# Tuning a nanobody against DnaJ homolog subfamily C member 3

The target is DnaJ homolog subfamily C member 3, isoform X2: MVAPGSVSSRLGSVFPFLLVLVDLQYEGAECGVNADVEKHLELGKKLLAAGQLADALSQFHAAVDGDPDNYIAYYRRATVFLAMGKSKAALPDLTKVIELKMDFTAARLQRGHLLLKQGKLDEAEDDFKKVVS

The starting nanobody, numbered sequentially like the target: EVQLQASGGGLVQPGGSLRLSCAASGITLGVFSTSWYRQAPGKQREVVATIDFLGRTKYQDSVEGRFTISRDMAKNTVYLQMNSLKPEDTAVYFCNAKLDPLGGTDYWGQGTQVTVSS

Folding the sequences together gives this model.
Amino acid sequence: MVAPGSVSSRLGSVFPFLLVLVDLQYEGAECGVNADVEKHLELGKKLLAAGQLADALSQFHAAVDGDPDNYIAYYRRATVFLAMGKSKAALPDLTKVIELKMDFTAARLQRGHLLLKQGKLDEAEDDFKKVVS
Amino acid sequence: EVQLQASGGGLVQPGGSLRLSCAASGITLGVFSTSWYRQAPGKQREVVATIDFLGRTKYQDSVEGRFTISRDMAKNTVYLQMNSLKPEDTAVYFCNAKLDPLGGTDYWGQGTQVTVSS
């Protein structure tokens, strides 16, 4: 239901009072599921900042399991693998990041670099061209 | 445990040279963007030189031509060669390693003092 949202310039706005009550009821259930994934991402980020790479990896594994369409979870897991020097393990995650968010420049640069080290010159060039274009 | 150990600072006369080192443990620097920052007394920390994981370098205008950032991946170490030093280069120098633009991979070394005075 869209209220005449004269204060809001956004189309699709609904009467705020009624939607707020309904949103509170359902948002609790949705936040519970998303909150678990967000907890894994936040804890993993803190562990990563503290330099605890193995523990961060475990949290990002759980985040990916909880939301397999979350490109941030894949990217974070890839960055832990890269920091550990486990380039082969990072490649599938970088590929998934690019599939989910194809304008994510850092993932393209990192995948291009790894592909170049594997001698896959044409594939690496493709990633690098997407960054500069 | 991730650690960046910066070293090589000291007292030098104008026109002299110093080489700073930043040795990393707990991470493999080859996939990081590594930067040298400096902070003079009463001033904000500023980036001096950067080398990205592809080996591309970038310099602050005031040091270009005088400073050279480089890395030795076998030693997991990044260097800053500082030539033709000026009193304006006096600062505490810090190394930084960054991998993830979303945060969480921004690691800092302890600072090393560089003093250029006669």

Every structure and outcome here is a computer prediction, not a laboratory measurement.

## 1. Binder positions 28 and 53

Is asparagine in place of Thr28, with isoleucine in place of Phe53, an upgrade over the starting design?

Result: Yes, a predicted upgrade. In CDR1, Asn28 keeps the backbone hydrogen bond to target Ala83 and adds contact with target Gly85. In CDR2, Ile53 meets the same target residues as phenylalanine did: Leu109, Gln110 and His113. Either change could be responsible, and both carry forward in the running best.

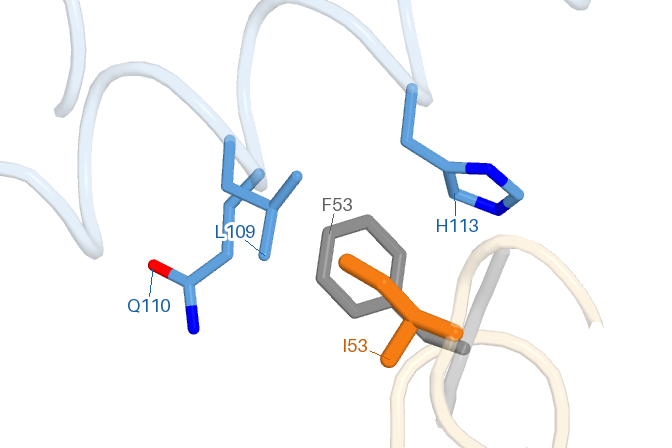
Isoleucine in place of Phe53 beside target Leu109, Gln110 and His113, with the old side chain gray, the new one orange and target residues blue. Only one of the repeated predictions is pictured each time, with dashes for its possible hydrogen bonds; the text goes by what most predictions agree on, which may be fewer bonds.

## 2. Binder position 54

Would the binder bind better or worse with asparagine in place of Leu54?

Result: Far worse, by prediction. In the running best, this CDR2 leucine rests against target Leu109 and Phe128, while the mutant cannot be placed reliably. A polar amide is probably a poor partner for those greasy side chains.

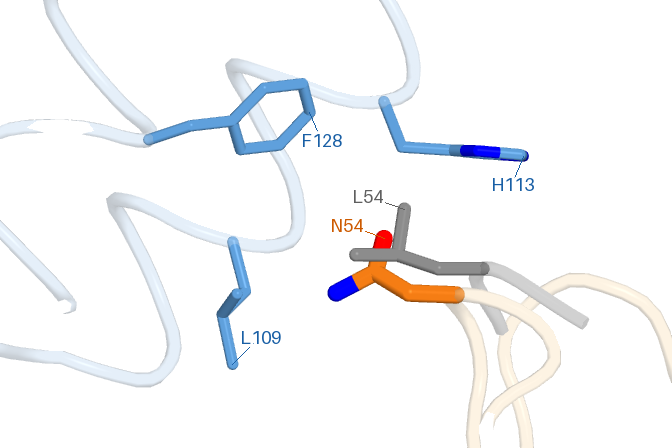
Asparagine in place of Leu54, with target Leu109, His113 and Phe128.

## 3. Binder positions 99 and 105

Is this binder improved by asparagine in place of Leu99 and arginine in place of Thr105?

Result: It appears not; predicted binding drops sharply. In CDR3, Leu99 lies against target Thr79, Leu82 and Ala83 and hydrogen-bonds through its backbone to Gln110, while Thr105 touches target Leu48. The mutant has no dependable bound arrangement. Both substitutions bring more polar groups to largely nonpolar surfaces, so either may be at fault.

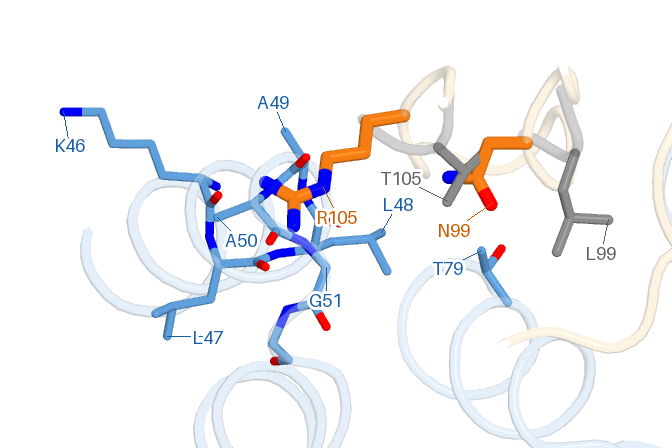
Asparagine in place of Leu99 and arginine in place of Thr105, laid onto the earlier pose near target Leu48, Ala49 and Thr79.

## 4. Binder positions 26 and 104

If we introduce serine in place of Gly26 and alanine in place of Gly104, should we expect an improvement?

Result: Yes, improvement is expected. Ser26 in CDR1 only grazes target Leu53 and Ala83, as glycine did. In CDR3, Ala104 trades a backbone hydrogen bond to target Ala49 for contact with target Leu48.

Nearby, binder Leu102 and Gly103 lose their backbone hydrogen bonds to target Arg76. Leu102 leaves target Phe104 and leans on Arg76, and binder Tyr107 gains contact with target Gly51. Better packing or stiffer loops may outweigh the lost bonds, though the substitutions cannot be judged separately. Both join the running best.

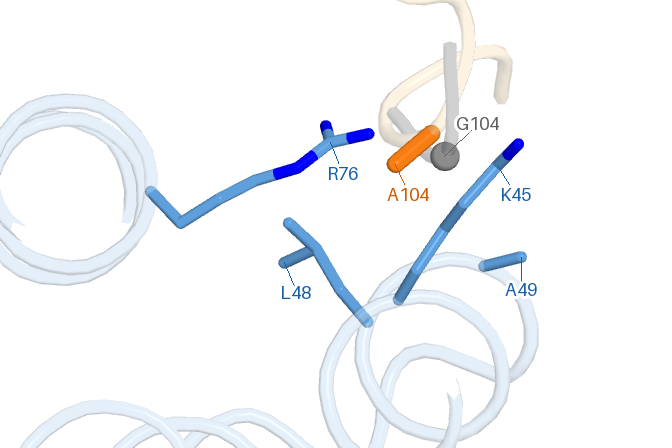
Alanine in place of Gly104, with target Lys45, Leu48, Ala49 and Arg76.

## 5. Binder positions 100 and 101

Is tyrosine in place of Asp100, with tryptophan in place of Pro101, an upgrade over the running best?

Result: No, it is a large predicted downgrade. In CDR3, Asp100 forms a salt bridge with target Arg76 and touches Tyr75 and Thr79, while Pro101 sits against target Tyr75 and Ala106. No convincing complex emerges for the mutant. Losing the charge, losing proline's rigidity or adding bulky rings could each explain it.

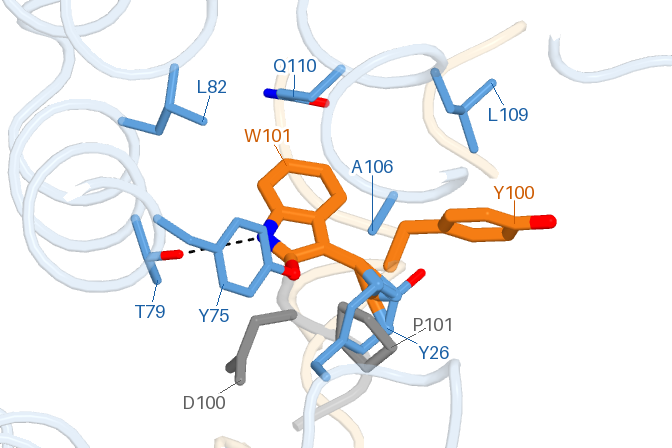
Tyrosine in place of Asp100 and tryptophan in place of Pro101, with target residues including Tyr75, Thr79 and Ala106.

## 6. Binder position 34

Would the binder bind better or worse with valine in place of Thr34?

Result: Better, according to the prediction. Neither residue makes lasting contact with the target from this CDR1 position, so the contacts do not explain the gain. Swapping a hydroxyl for a methyl might help the nanobody's own packing. Val34 enters the running best.

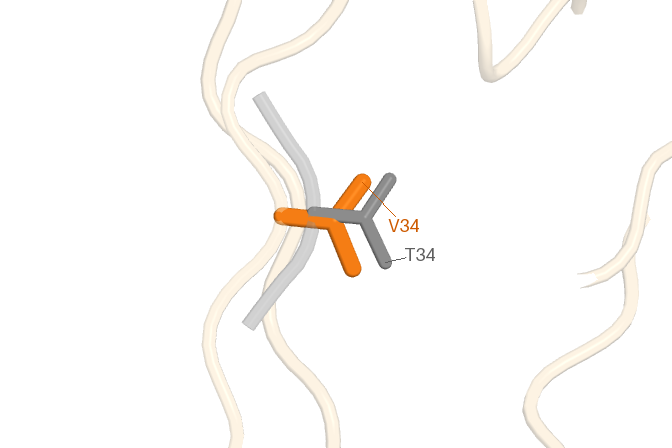
Valine in place of Thr34, with no target residue close enough to draw.

## 7. Binder positions 99 and 102

Is this binder improved by asparagine in place of Leu99 and glutamate in place of Leu102?

Result: It appears not; modelled binding worsens greatly. Leu99 covers target Thr79, Leu82 and Ala83, and Leu102 lies along target Tyr75 and Arg76. Glutamate could in principle pair with that arginine, but the mutant's placement is uncertain. Asn99 also features in mutant 3, making it a suspect without clearing Glu102.

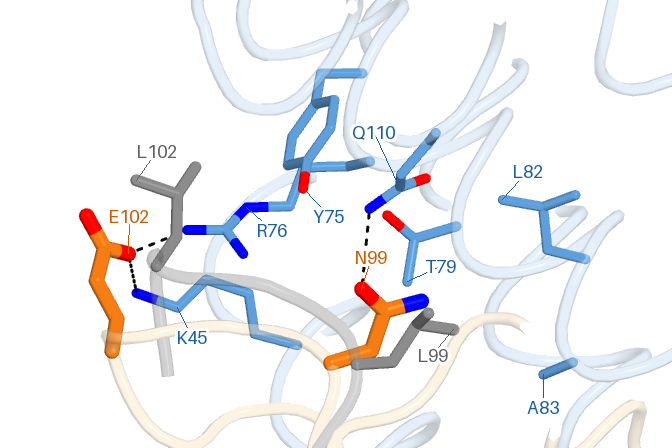
Asparagine in place of Leu99 and glutamate in place of Leu102, with target residues including Tyr75, Arg76, Thr79 and Leu82.

## 8. Binder position 53

If we introduce asparagine in place of Ile53, should we expect an improvement?

Result: No, expect a steep decline. Asn53 still touches target His113 and gains a backbone hydrogen bond to it, but gives up isoleucine's contacts with Leu109 and Gln110. Binder Leu54 also loses target Leu109. The new bond seems poor compensation for that nonpolar packing.

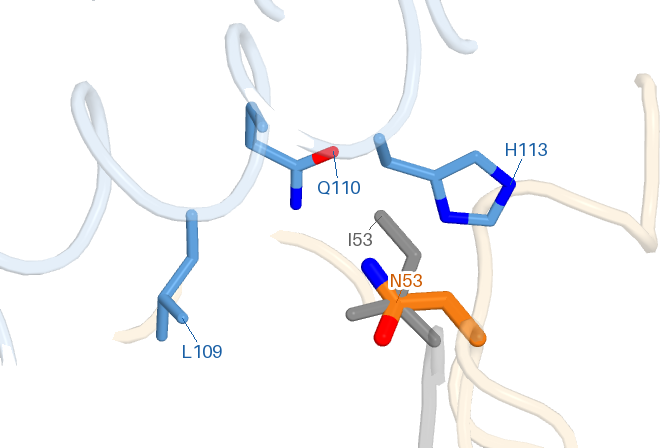
Asparagine in place of Ile53, with target Leu109, Gln110 and His113.

## 9. Binder positions 53 and 104

Is phenylalanine in place of Ile53, with glycine in place of Ala104, an upgrade over the running best?

Result: No, the predicted downgrade is large. Both are returns to starting residues. Phe53 keeps isoleucine's partners, while Gly104 exchanges target Leu48 for the old backbone bond to Ala49. Binder Leu102 and Gly103 recover their bonds to target Arg76, and Leu102 shifts its packing from Arg76 to Phe104. Binder Leu99 loses target Ala83.

This suggests that at least one of Ile53 and Ala104 matters, and that restoring hydrogen bonds need not help.

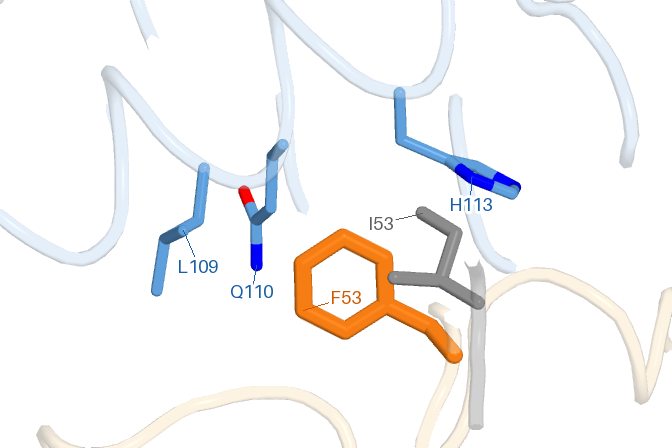
Phenylalanine in place of Ile53, with target Leu109, Gln110 and His113.

## 10. Binder position 104

Would the binder bind better or worse with valine in place of Ala104?

Result: Much worse, the prediction says. Alanine touches target Leu48, whereas valine also reaches Lys45, Ala49 and Arg76. Binder Ile53 gains a backbone hydrogen bond to target His113, but binder Asp100 loses target Thr79. The added contacts may reflect crowding, with the branched side chain nudging CDR3 out of position.

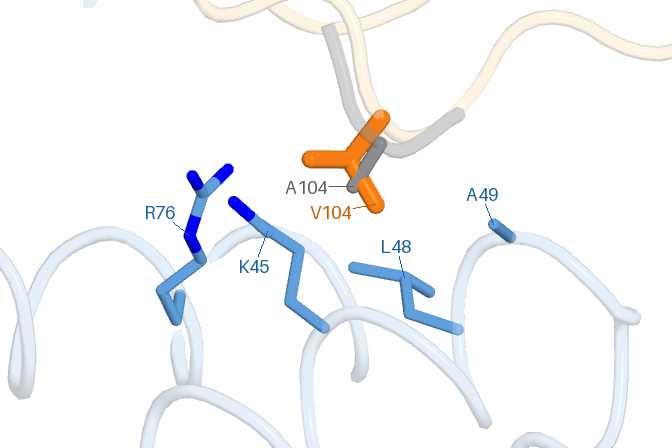
Valine in place of Ala104, with target Lys45, Leu48, Ala49 and Arg76.

## 11. Binder position 99

Is this binder improved by arginine in place of Leu99?

Result: It appears not; predicted binding falls heavily, and the mutant finds no credible fit. This time the effect belongs to position 99 alone. The patch formed by target Thr79, Leu82 and Ala83 accommodates leucine and probably cannot take a long, charged side chain.

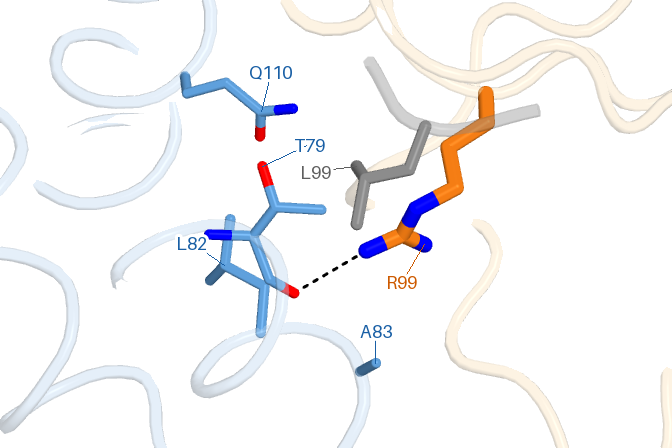
Arginine in place of Leu99, with target Thr79, Leu82, Ala83 and Gln110.

## 12. Binder positions 100 and 101

If we introduce glutamate in place of Asp100 and methionine in place of Pro101, should we expect an improvement?

Result: No, expect a large decline. The mutant's position on the target is unresolved, although glutamate keeps the negative charge. Its extra length may spoil the salt bridge to target Arg76, or flexible methionine may lose the turn that proline holds against target Tyr75 and Ala106.

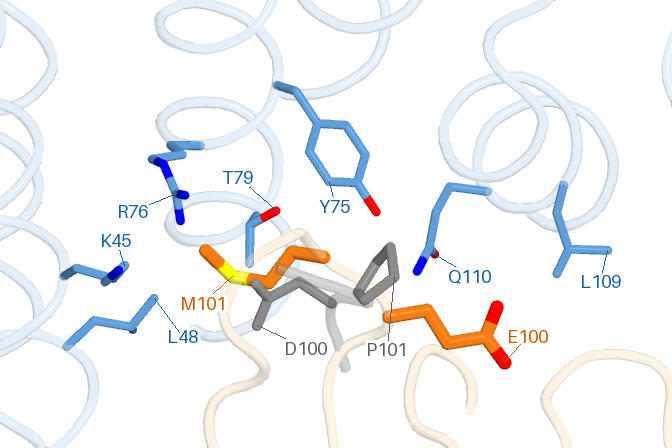
Glutamate in place of Asp100 and methionine in place of Pro101, with target residues including Tyr75, Arg76 and Thr79.

## 13. Binder positions 100 and 107

Is asparagine in place of Asp100, with histidine in place of Tyr107, an upgrade over the running best?

Result: No, it is a severe computed downgrade, with no trustworthy binding geometry. Asparagine resembles aspartate but lacks the charge to pair with target Arg76. In CDR3, Tyr107 hydrogen-bonds to the backbone of target Leu48 and covers Ala49 and Gly51, which the shorter histidine may not manage. Either loss could be enough.

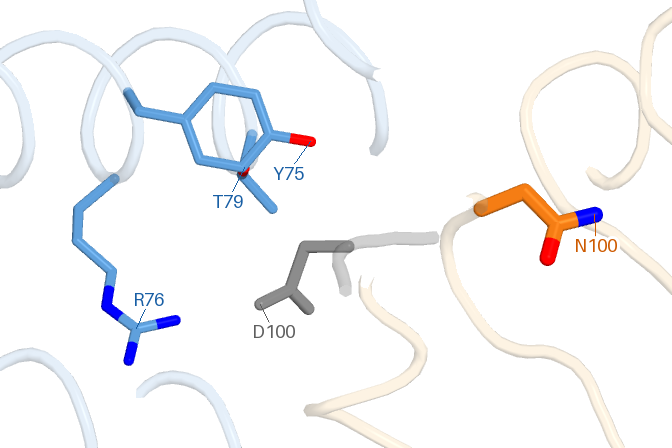
Asparagine in place of Asp100, laid onto the earlier pose beside target Tyr75, Arg76 and Thr79.

## 14. Binder positions 27 and 99

Would the binder bind better or worse with threonine in place of both Ile27 and Leu99?

Result: Far worse, as modelled. Ile27 in CDR1 and Leu99 both touch target Ala83, and the mutant cannot be positioned with any assurance. Smaller, more polar threonines plausibly cover this patch poorly, though their separate effects are unknown.

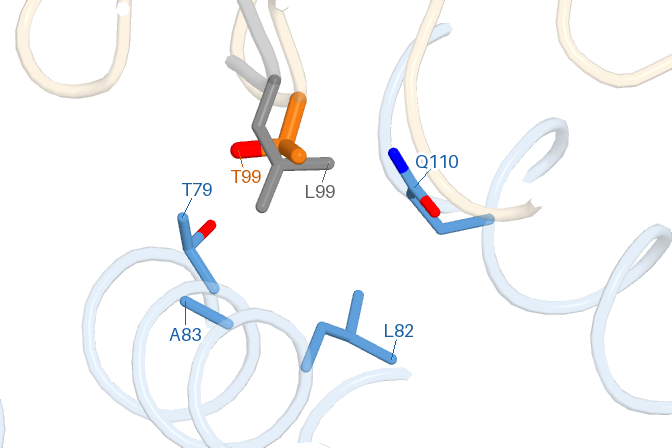
Threonine in place of Leu99, with target Thr79, Leu82, Ala83 and Gln110.

## 15. Binder position 54

Is this binder improved by isoleucine in place of Leu54?

Result: It appears not; predicted binding worsens, though less than with asparagine. Ile54 keeps target Leu109 but misses Phe128, and binder Tyr107 loses target Ala49. Branching closer to the backbone may deny isoleucine the reach of leucine.

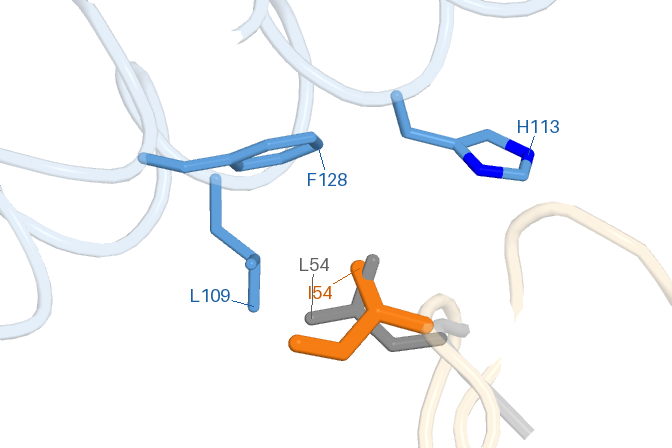
Isoleucine in place of Leu54, with target Leu109, His113 and Phe128.

## 16. Binder position 54

If we introduce phenylalanine in place of Leu54, should we expect an improvement?

Result: No, expect a decline. The ring keeps target Leu109 and Phe128 and adds His113, but neighboring binder Ile53 loses target Leu109 and Gln110. The extra bulk seems to come at its neighbor's expense.

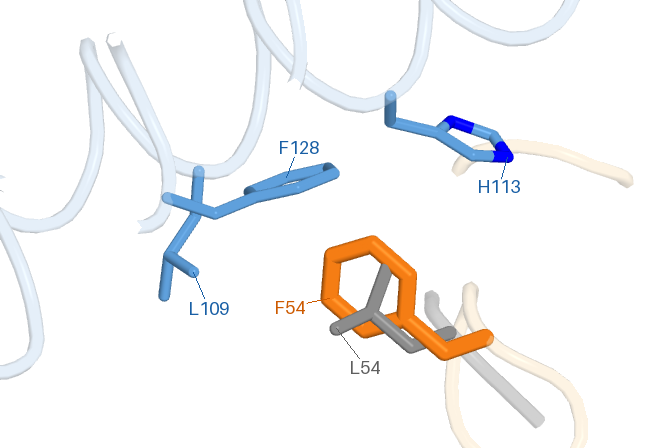
Phenylalanine in place of Leu54, with target Leu109, His113 and Phe128.

## 17. Binder positions 32 and 99

Is tyrosine in place of Phe32, with phenylalanine in place of Leu99, an upgrade over the running best?

Result: No, a large downgrade is predicted, and the mutant has no reliable pose. Phe32 in CDR1 shares target Ala83 with Leu99. Phenylalanine keeps position 99 hydrophobic but may be too bulky, or tyrosine's hydroxyl may be unwelcome at position 32.

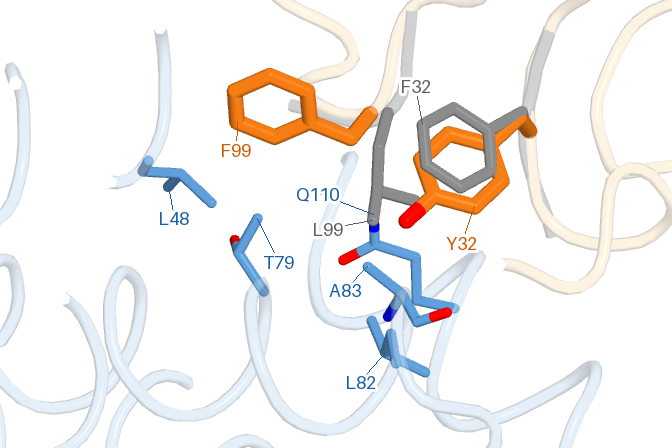
Tyrosine in place of Phe32 and phenylalanine in place of Leu99, laid onto the earlier pose near target Thr79, Leu82 and Ala83.

## What this target wants

The best design overall is mutant 6, carrying Ser26, Asn28, Val34, Ile53 and Ala104. It is predicted to bind far better than the start, with a confidently modelled interface.

Its sequence is: EVQLQASGGGLVQPGGSLRLSCAASSINLGVFSVSWYRQAPGKQREVVATIDILGRTKYQDSVEGRFTISRDMAKNTVYLQMNSLKPEDTAVYFCNAKLDPLGATDYWGQGTQVTVSS

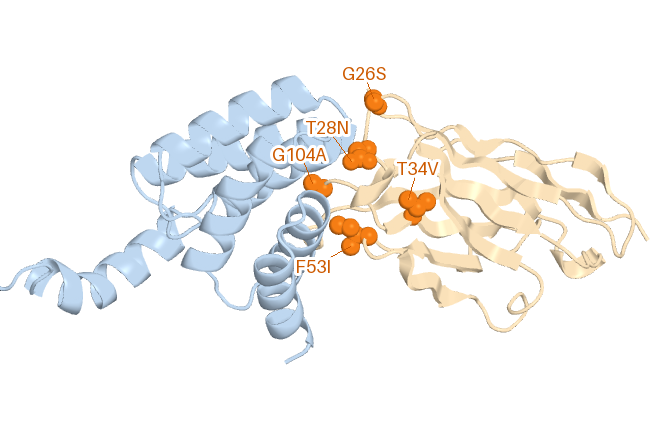
The final complex, with the target pale blue, the binder pale orange and side chains that differ from the start as orange spheres.

The predictions favor closely fitted nonpolar side chains against the target's helices. In CDR3, that means Leu99 on target Thr79, Leu82 and Ala83, Pro101 and Leu102 on target Tyr75, and a small alanine at 104 against target Leu48. Asp100 supplies the charge for target Arg76, and Tyr107 bonds to the target's Leu48 backbone. Much of this evidence comes from paired substitutions, so individual requirements are tentative.

In CDR2, the predictions favor Ile53 against target Leu109, Gln110 and His113, and specifically leucine at 54 to span target Leu109 and Phe128. In CDR1, Ile27, Phe32 and the Asn28 backbone gather around target Ala83, while valine is preferred at 34 without touching the target.

They disfavor polar replacements at binder positions 53, 54 and 99, extra bulk at 54 and 104, and added contacts or hydrogen bonds that cost neighboring residues their packing.